# Substitutions in a minibinder against GspS-beta

The target is GspS-beta, a type II secretion system pilot lipoprotein from Vibrio.

Target sequence: MNKLLIALGLTTVLFGCSSSHSDQDEQLTLLAANRANIIQSKLPVKSGPLSIMRASSNGKIIELMMIYNETAPGAKPIQVILNHSIKQYCLQADTKANLDAGINYRIKMRNSRGQLMIDQLLTKATCKKSS

Starting binder sequence: SWMKDALKIAKELVKDKNPGLKDLIILILAFVGIQLLDDDDDDDDDDEKKKERKEIKKEYKELMKELFDN

A model of the two together, with the target as the first chain:
């Protein structure tokens, strides 16, 4: 008869694919990109020893890059800063909801010489480990 | 002190009313919070400094409440 009957058959098969988990991954990717762009629009931010320099996304990962001047007066050890930031991301409802939904955060901290000191991936599992 | 400057930045970001900025606001306030906890008033070195620190703690708590209520 004609091509229309073949097209209807293919359309029926595609109905089964529309509910796949890949749609969620695409939505998380768009969320991460949108969040990173919003954050980036306000950077850089400098506050004492901490400078927050860049926000970007890679898939469902929101990447945050900071410079921490550990030689500044009153500066806390870089690991203390990291651990406290993780705790707050686990407690705040919006960031926790992002983690629970599958968004990840990658926290990169460089020293004042530009050397990468911290590259921490934060997932919902990370929140279980912090007591 | 730098904590006053950090809180000013955080307050301006909260005024933006953009939920996407919460990730950034949390980082700023987390850094202030750890400083306030470690600088717990173990010494009353200076009456003026103690008053300033109390004002910083109050503003920090108000911003944290604003952040967590939204």
């Amino acid at each position: 008869m004609n091509k229309l009957l073949i097209a209807l058959g293919l359309t029926t098969v595609l109905f089964g694919c529309s509910s796949s988990h890949s749609d969620q991954d695409e939505q998380l990717t768009l969320l991460a990109a949108n969040r990173a762009n919003i954050i980036q629009s306000k950077l850089p931010v400098k506050s004492g020893p901490l400078s927050i320099m860049r926000a970007s996304s890679n898939g469902k990962i929101i990447e945050l890059m900071m410079i921490y001047n550990e030689t500044a007066p009153g500066a806390k050890p870089i690991q203390v800063i990291l651990n406290h930031s993780i705790k707050q991301y686990c407690l705040q409802a919006d960031t926790k909801a992002n983690l629970d939904a599958g968004i990840n955060y990658r926290i990169k901290m460089r020293n004042s010489r530009g050397q990468l000191m911290i590259d921490q991936l934060l997932t919902k599992a990370t929140c279980k480990k912090s007591s | 002190s730098w904590m006053k400057d950090a809180l000013k930045i955080a307050k301006e970001l909260v005024k933006d009313k953009n939920p996407g900025l919460k990730d950034l606001i949390i980082l700023i306030l987390a850094f202030v919070g750890i400083q306030l906890l470690d600088d717990d008033d173990d010494d009353d070195d200076d009456d003026e400094k103690k008053k300033e620190r109390k004002e910083i703690k109050k503003e920090y708590k108000e911003l944290m409440k604003e952040l967590f209520d939204n």

All structures and outcomes here are computed predictions, plausible but untested by experiment.

Step 1. Q: What happens to binding if the starting binder, our first reference, takes Phe68→Lys? A: It is predicted to improve. Phe68, in the binder's third helix, rests against target Leu91 and Gln92, whereas lysine only grazes Gln92. Elsewhere, binder Ala6 meets target Ser47, but binder Lys22 loses its salt bridge to target Asp94. These mixed changes do not explain the gain. The variant becomes the reference.

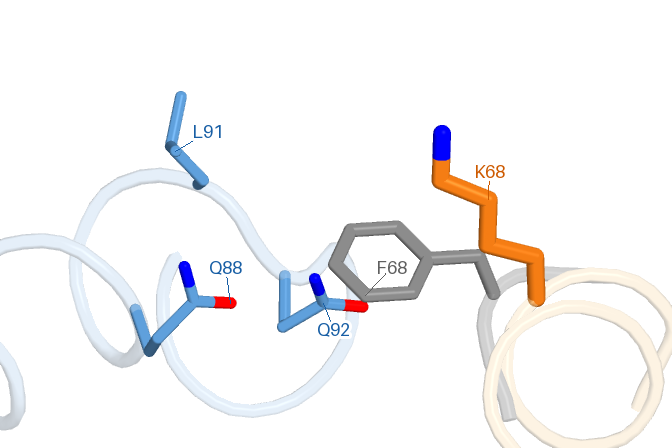
Phe68→Lys beside target Gln88, Leu91 and Gln92, with the old side chain gray, the new one orange and target residues blue. In every panel, a dashed line is a polar contact in that particular model; some don't hold up in repeat predictions, and the text doesn't count them.

Step 2. Q: True or false: the Ala30→Ser variant binds less tightly than the reference. A: False; predicted binding is roughly equal. In the binder's second helix, serine keeps alanine's contacts with target His84 and Gln88 and adds a hydrogen bond to Ser85. That bond may only repay the cost of taking the hydroxyl out of water. The reference stays.

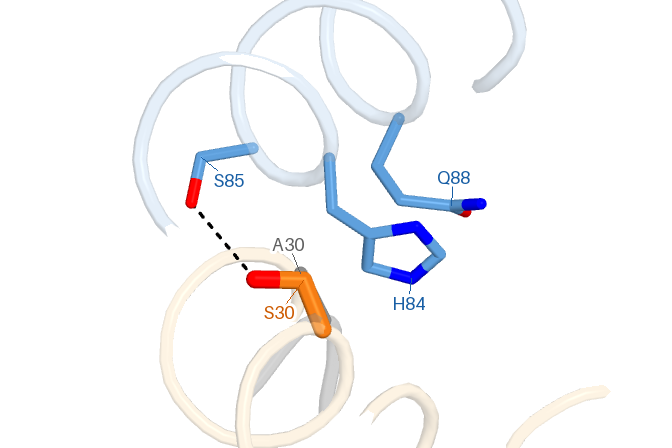
Ala30→Ser beside target His84, Ser85 and Gln88.

Step 3. Q: Does Lys68→Ala weaken binding? A: No, modelled binding looks unaffected. Lysine's light touch on target Gln92 disappears, and alanine finds no lasting partner. This suggests that step 1 owed more to removing phenylalanine than to adding a charge. The binder keeps Lys68.

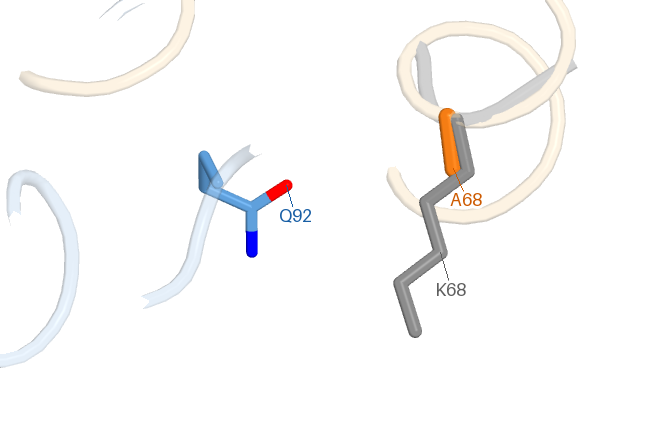
Lys68→Ala near target Gln92.

Step 4. Q: Would Leu21→Phe be a step backward for this binder? A: Yes, predicted binding worsens. Leu21, early in the second helix, lies against target Ile38 and Lys42. Phenylalanine has the same partners, but binder Ala6 parts from target Ser47. The ring may fit less neatly than leucine and shift the binder. Leu21 stays.

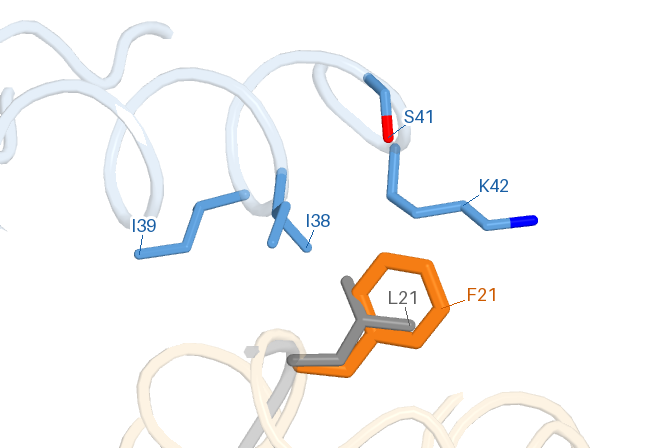
Leu21→Phe among target Ile38, Ile39, Ser41 and Lys42.

Step 5. Q: Which tag fits the Leu37→Gln variant: better, worse or tie? A: A predicted tie. Either side chain, late in the second helix, only brushes target His84, so its polarity probably matters little. Binder Lys22 regains its salt bridge to target Asp94 without evident benefit, and the reference is unchanged.

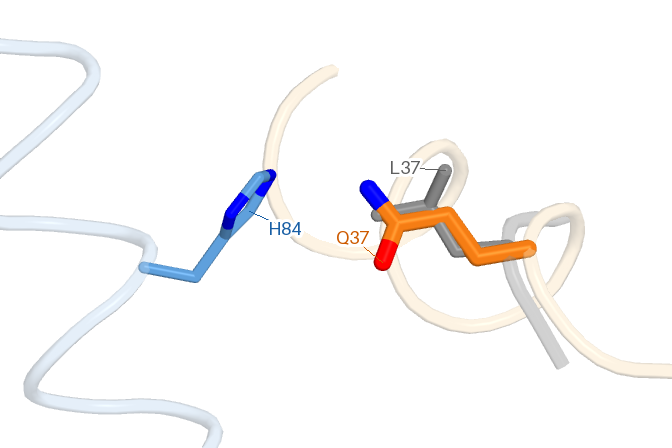
Leu37→Gln near target His84.

Step 6. Q: Would Leu13→Arg/Phe31→Tyr/Met64→Tyr compromise the binder's hold on the target? A: Yes, the hold is expected to loosen. In the first helix, Leu13 leans on target Lys42, and arginine puts a second positive charge there. In the second, Tyr31 keeps phenylalanine's contacts with target Pro49, Leu50, Tyr68 and Ile81 but loses Ser47. In the third, Tyr64 hydrogen-bonds to target Gln88, which methionine hardly reaches. Charge repulsion is a plausible cause, but no substitution is isolated, and none is kept.

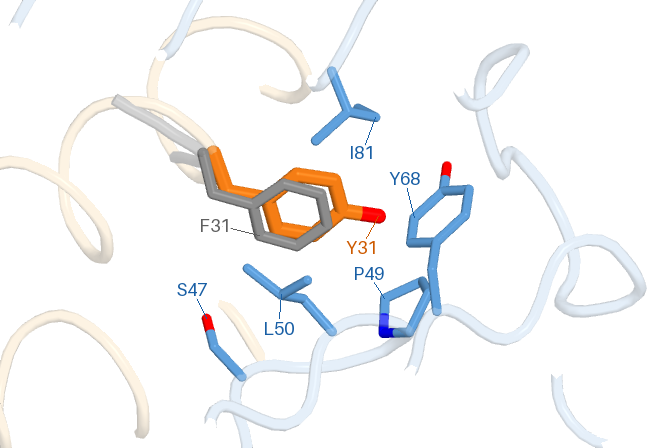
Phe31→Tyr among target Ser47, Pro49, Leu50, Tyr68 and Ile81.

Step 7. Q: What happens to binding if we go with Leu27→Ser? A: It gets much weaker in the model. Leu27, midway along the second helix, nestles against target Ile52 and Met66. Serine trades these contacts for a hydrogen bond to target Tyr89. A small polar group probably leaves this hydrophobic patch unfilled, at a cost the bond cannot cover. Leu27 stays.

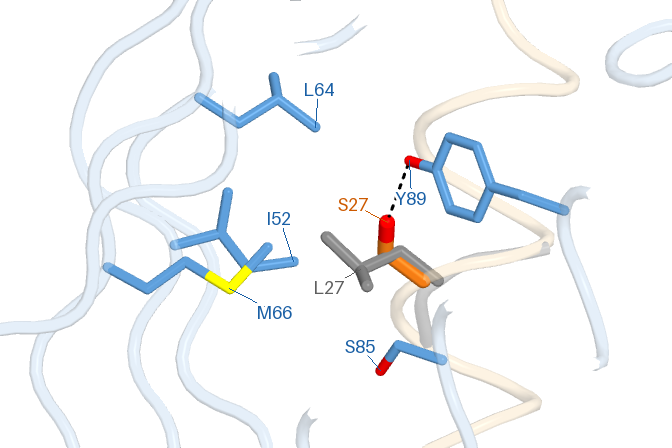
Leu27→Ser among target Ile52, Leu64, Met66, Ser85 and Tyr89.

Step 8. Q: True or false: the Phe31→Leu variant binds less tightly than the reference. A: False; it is predicted to bind more tightly. Leucine keeps target Ser47, Leu50 and Ile81 while giving up Pro49 and Tyr68. Meanwhile, binder Leu27 reaches target Tyr89, and binder Ile28 gains a backbone hydrogen bond with target Ser47. The smaller hydrophobic side chain may let the helix settle more comfortably. This becomes the reference.

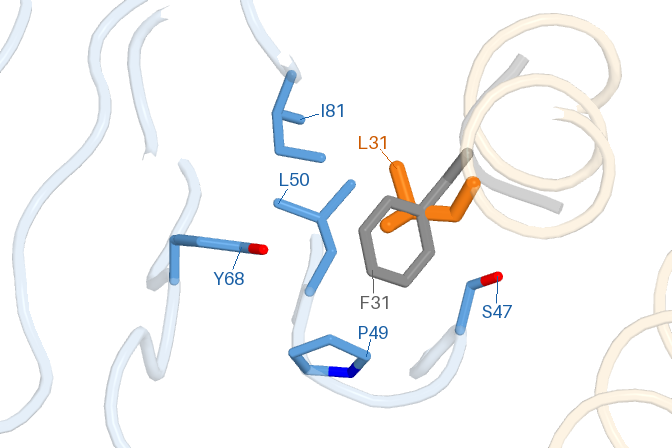
Phe31→Leu among target Ser47, Pro49, Leu50, Tyr68 and Ile81.

Step 9. Q: Does Asp38→Phe weaken binding? A: No, computed binding is about the same. Asp38, at the far end of the second helix, forms a salt bridge with target Lys76. Phenylalanine instead lies against target Lys76 and Val80, so nonpolar contact may offset the lost charge pair. Asp38 stays.

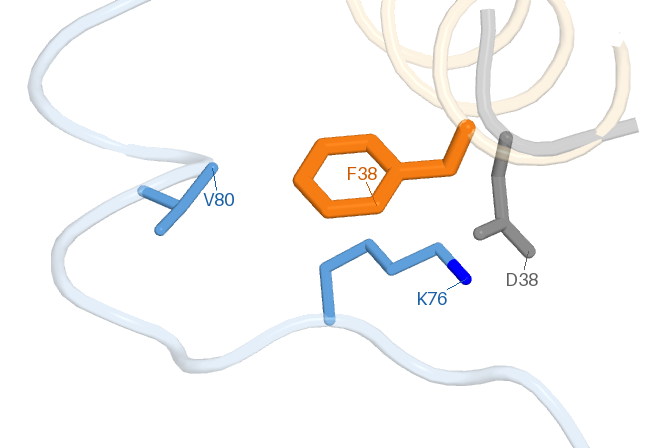
Asp38→Phe beside target Lys76 and Val80.

Step 10. Q: Would Ile9→Thr/Leu27→Phe/Ala30→Ser set this binder back? A: Yes, modelled binding worsens. Thr9, in the first helix, meets target Val45 more fully than isoleucine does, and binder Ser30 hydrogen-bonds to target Ser85. Phe27 keeps leucine's target partners Met66 and Tyr89 and adds Leu50, Ser85, Ile107 and Met109, but loses Ile52. Since Ala30→Ser is neutral in step 2, suspicion falls on the other two substitutions, perhaps on crowding by the ring. The reference stays.

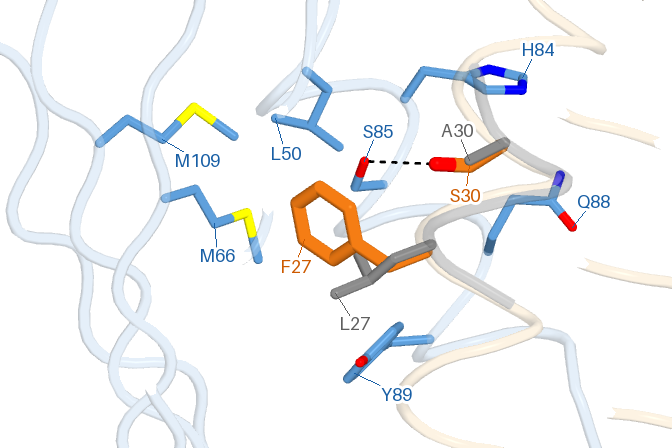
Leu27→Phe/Ala30→Ser among target Leu50, Met66, His84, Ser85, Gln88, Tyr89 and Met109.

Step 11. Q: Is the Asp23→Asn/Leu31→Ser/Leu67→Tyr variant better, worse or a tie? A: A tie, by prediction. In the second helix, Asn23 loses aspartate's salt bridge to target Arg35 but stays against Ile39, Tyr89 and Tyr105. Binder Ser31 gives up target Ile81 and hydrogen-bonds to the backbone of Ser47. In the third helix, Tyr67 rests on target Gln92, which leucine only skims. Gains and losses may cancel, and none of the three is carried forward.

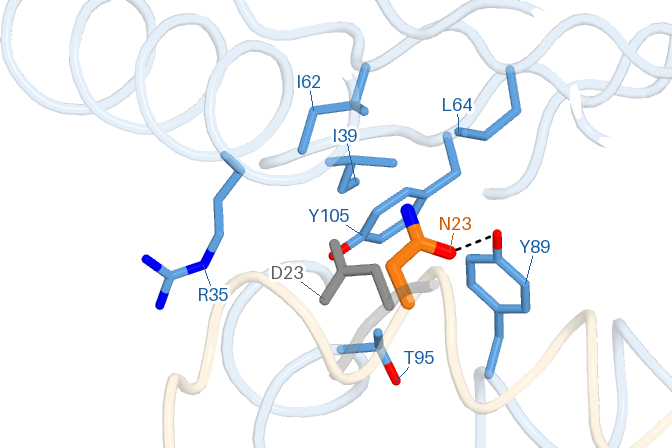
Asp23→Asn among target Arg35, Ile39, Tyr89, Thr95 and Tyr105.

Step 12. Q: Would Leu13→Ile/Leu21→Val/Gln35→Leu compromise the binder's hold? A: Yes, severely, according to the prediction. In the reference, binder Leu13 and Leu21 both touch target Lys42, Leu21 also covers target Ile38, and binder Gln35 scarcely reaches target Gly74. The variant cannot be placed reliably on the target, so there are no new contacts to interpret. Beta-branched residues may replace the leucines poorly, but that is conjecture. The reference stays.

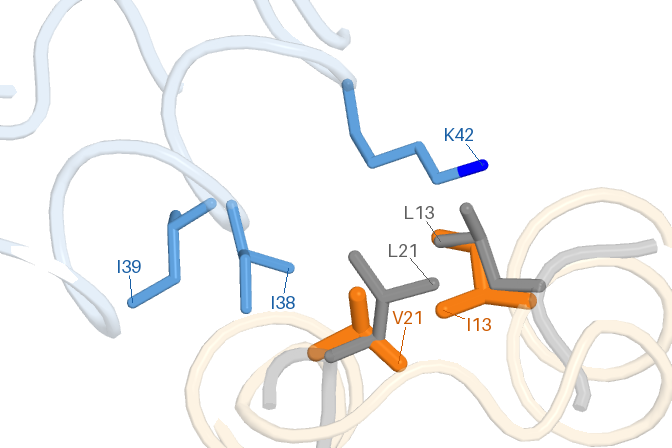
Leu13→Ile/Leu21→Val with target Ile38, Ile39 and Lys42.

Step 13. Q: What happens to binding with Leu21→Met? A: It is predicted to weaken. Methionine still touches target Ile38 and Lys42, yet binder Ala6, Asp23 and Ile28 lose contact with target Ser47, Thr95 and Val45, respectively. Hydrophobicity alone seems insufficient here, and leucine's shape probably helps seat the binder. Leu21 is retained.

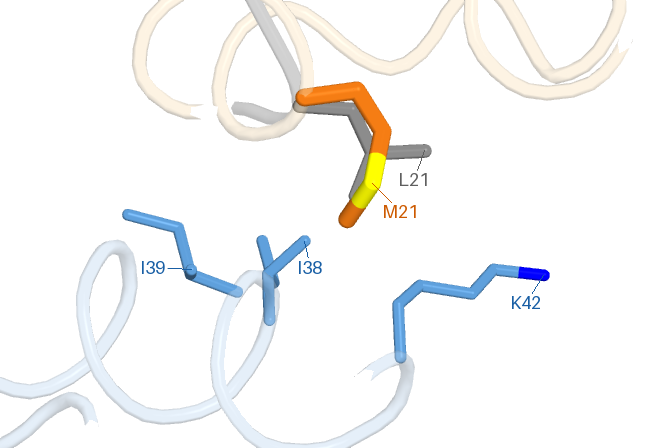
Leu21→Met beside target Ile38, Ile39 and Lys42.

Step 14. Q: True or false: the Asp23→Ile variant binds less tightly than the reference. A: False; computed binding is roughly equal. Isoleucine gives up the salt bridge to target Arg35 and the hydrogen bonds to Tyr89 and Tyr105, and instead presses against both tyrosines and target Leu64. This partly polar, partly hydrophobic site appears to accept either chemistry. Asp23 stays.

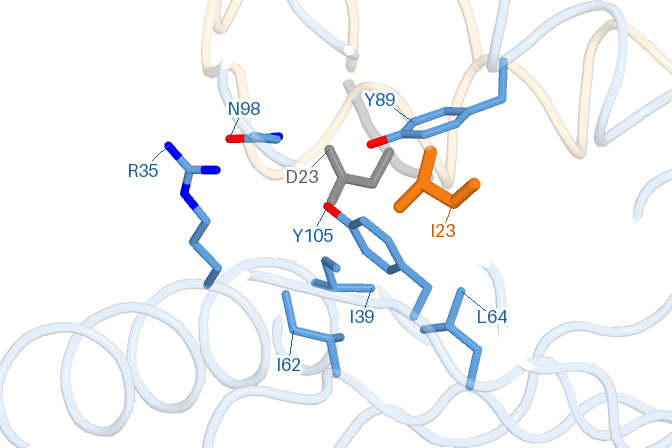
Asp23→Ile among target Arg35, Ile39, Leu64, Tyr89 and Tyr105.

Step 15. Q: Does Leu21→Lys weaken binding? A: Yes, the predicted loss is large. Lysine abandons leucine's contact with target Ile38 and brings a positive charge close to target Lys42. Repulsion on top of lost hydrophobic contact would explain why it fares worse than phenylalanine or methionine. The reference is unchanged.

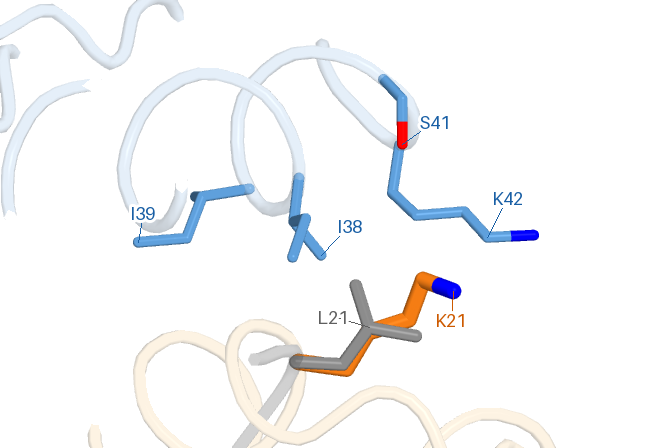
Leu21→Lys among target Ile38, Ile39, Ser41 and Lys42.

Step 16. Q: Would Asn18→Gln/Gly20→Ala/Ala30→Ser be a step backward? A: No, a predicted step forward. Gln18, in the binder's loop, touches target Ile38 just as asparagine does. Ala20, near the start of the second helix, sits against target Arg35 and Ile38, which glycine hardly reaches, and binder Pro19 gains a backbone hydrogen bond to Arg35. Binder Ser30, like alanine, only grazes target His84, Ser85 and Gln88. The methyl group at position 20 may fill a gap and steady the helix, though its contribution is not isolated. All three substitutions enter the reference.

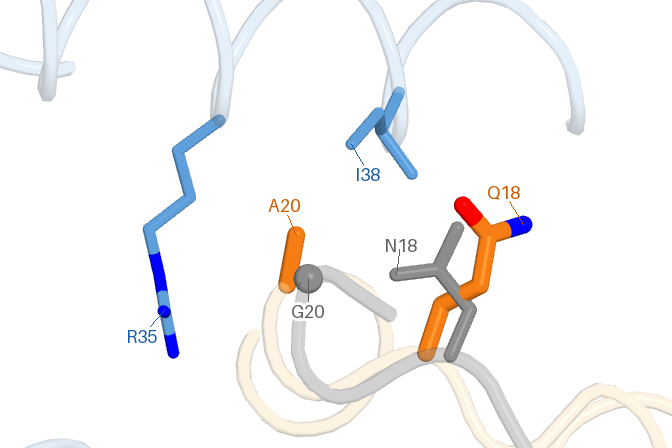
Asn18→Gln/Gly20→Ala beside target Arg35 and Ile38.

Step 17. Q: How should Ala20→Leu/Asp23→Val/Ser30→His be tagged: better, worse or tie? A: Worse, by a wide predicted margin. Binder Leu20 keeps target Arg35 and Ile38, while Val23 loses the salt bridge to Arg35 and the hydrogen bond to target Tyr105. Binder His30 presses on target His84, Ser85 and Gln88. Binder Pro19 also loses its bond to Arg35, and binder Leu21 leaves Ile38. Since step 14 tolerates losing the salt bridge, added bulk at 20 or 30 may contribute, but the effects cannot be separated. The reference stays.

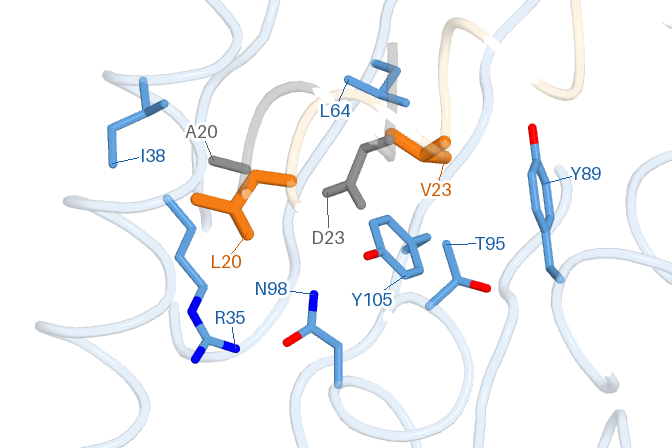
Ala20→Leu/Asp23→Val among target Arg35, Ile38, Leu64, Tyr89 and Tyr105.

Step 18. Q: Would Ala20→Lys compromise the binder's hold? A: Yes, the modelled hold is far weaker. Lysine keeps alanine's contacts with target Arg35 and Ile38 and adds a hydrogen bond to Asn34. However, binder Leu24 leaves target Val45, and binder Ile28 loses its backbone hydrogen bond with target Ser47. A long, positive side chain beside Arg35 may push the helix out of position. Ala20 stays.

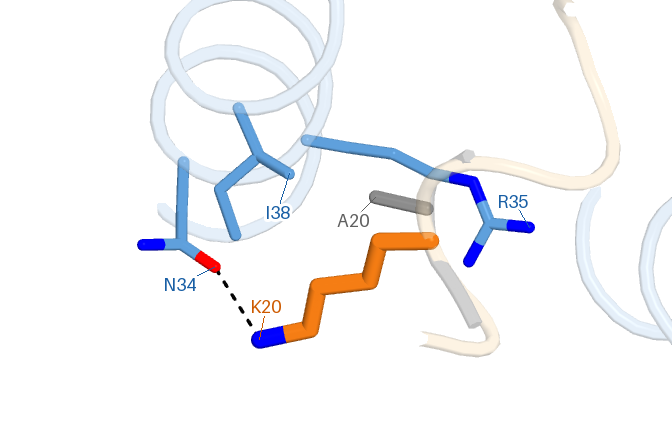
Ala20→Lys beside target Asn34, Arg35 and Ile38.

The best design overall comes from step 16. It carries Asn18→Gln/Gly20→Ala/Ala30→Ser/Phe31→Leu/Phe68→Lys and is predicted to bind far better than the start, with a confidently modelled interface.

Final binder sequence: SWMKDALKIAKELVKDKQPALKDLIILILSLVGIQLLDDDDDDDDDDEKKKERKEIKKEYKELMKELKDN

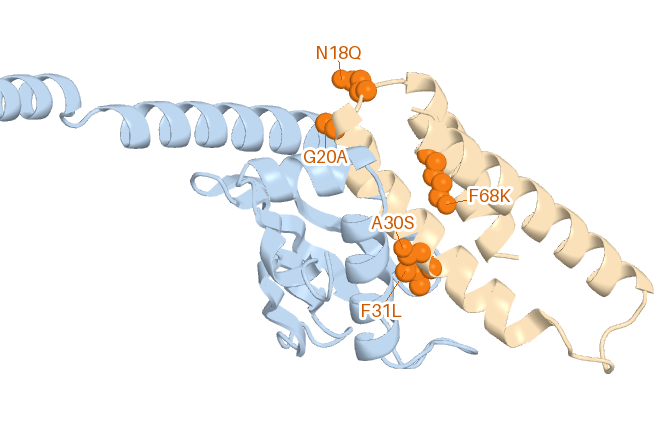
The final complex, with the target pale blue, the binder pale orange and the side chains that differ from the start as orange spheres.

The predictions favor a binder whose second helix lays medium-sized aliphatic side chains along the target's hydrophobic surface. Binder Leu21 covers target Ile38 and Lys42, and binder Leu27 meets target Ile52, Met66 and Tyr89. Leucine beats every replacement tried at both positions, although some come with other substitutions. At binder position 31, facing target Leu50 and Ile81, leucine is preferred to phenylalanine. Binder Leu24, Ile26, Ile28 and Ile34 complete this face, supported by Trp2 and Asp16 from the first helix, but these go untested.

At the helix's start, the predictions favor a small residue at position 20, with alanine succeeding alongside Gln18 and Ser30. Binder positions 23, 37 and 38 accept polar or hydrophobic side chains, while 68 does better with lysine or alanine than with phenylalanine. The model argues against positive charge near target Lys42 or Arg35, against a small polar residue at binder position 27, and against counting on a new hydrogen bond to make up for lost hydrophobic contact.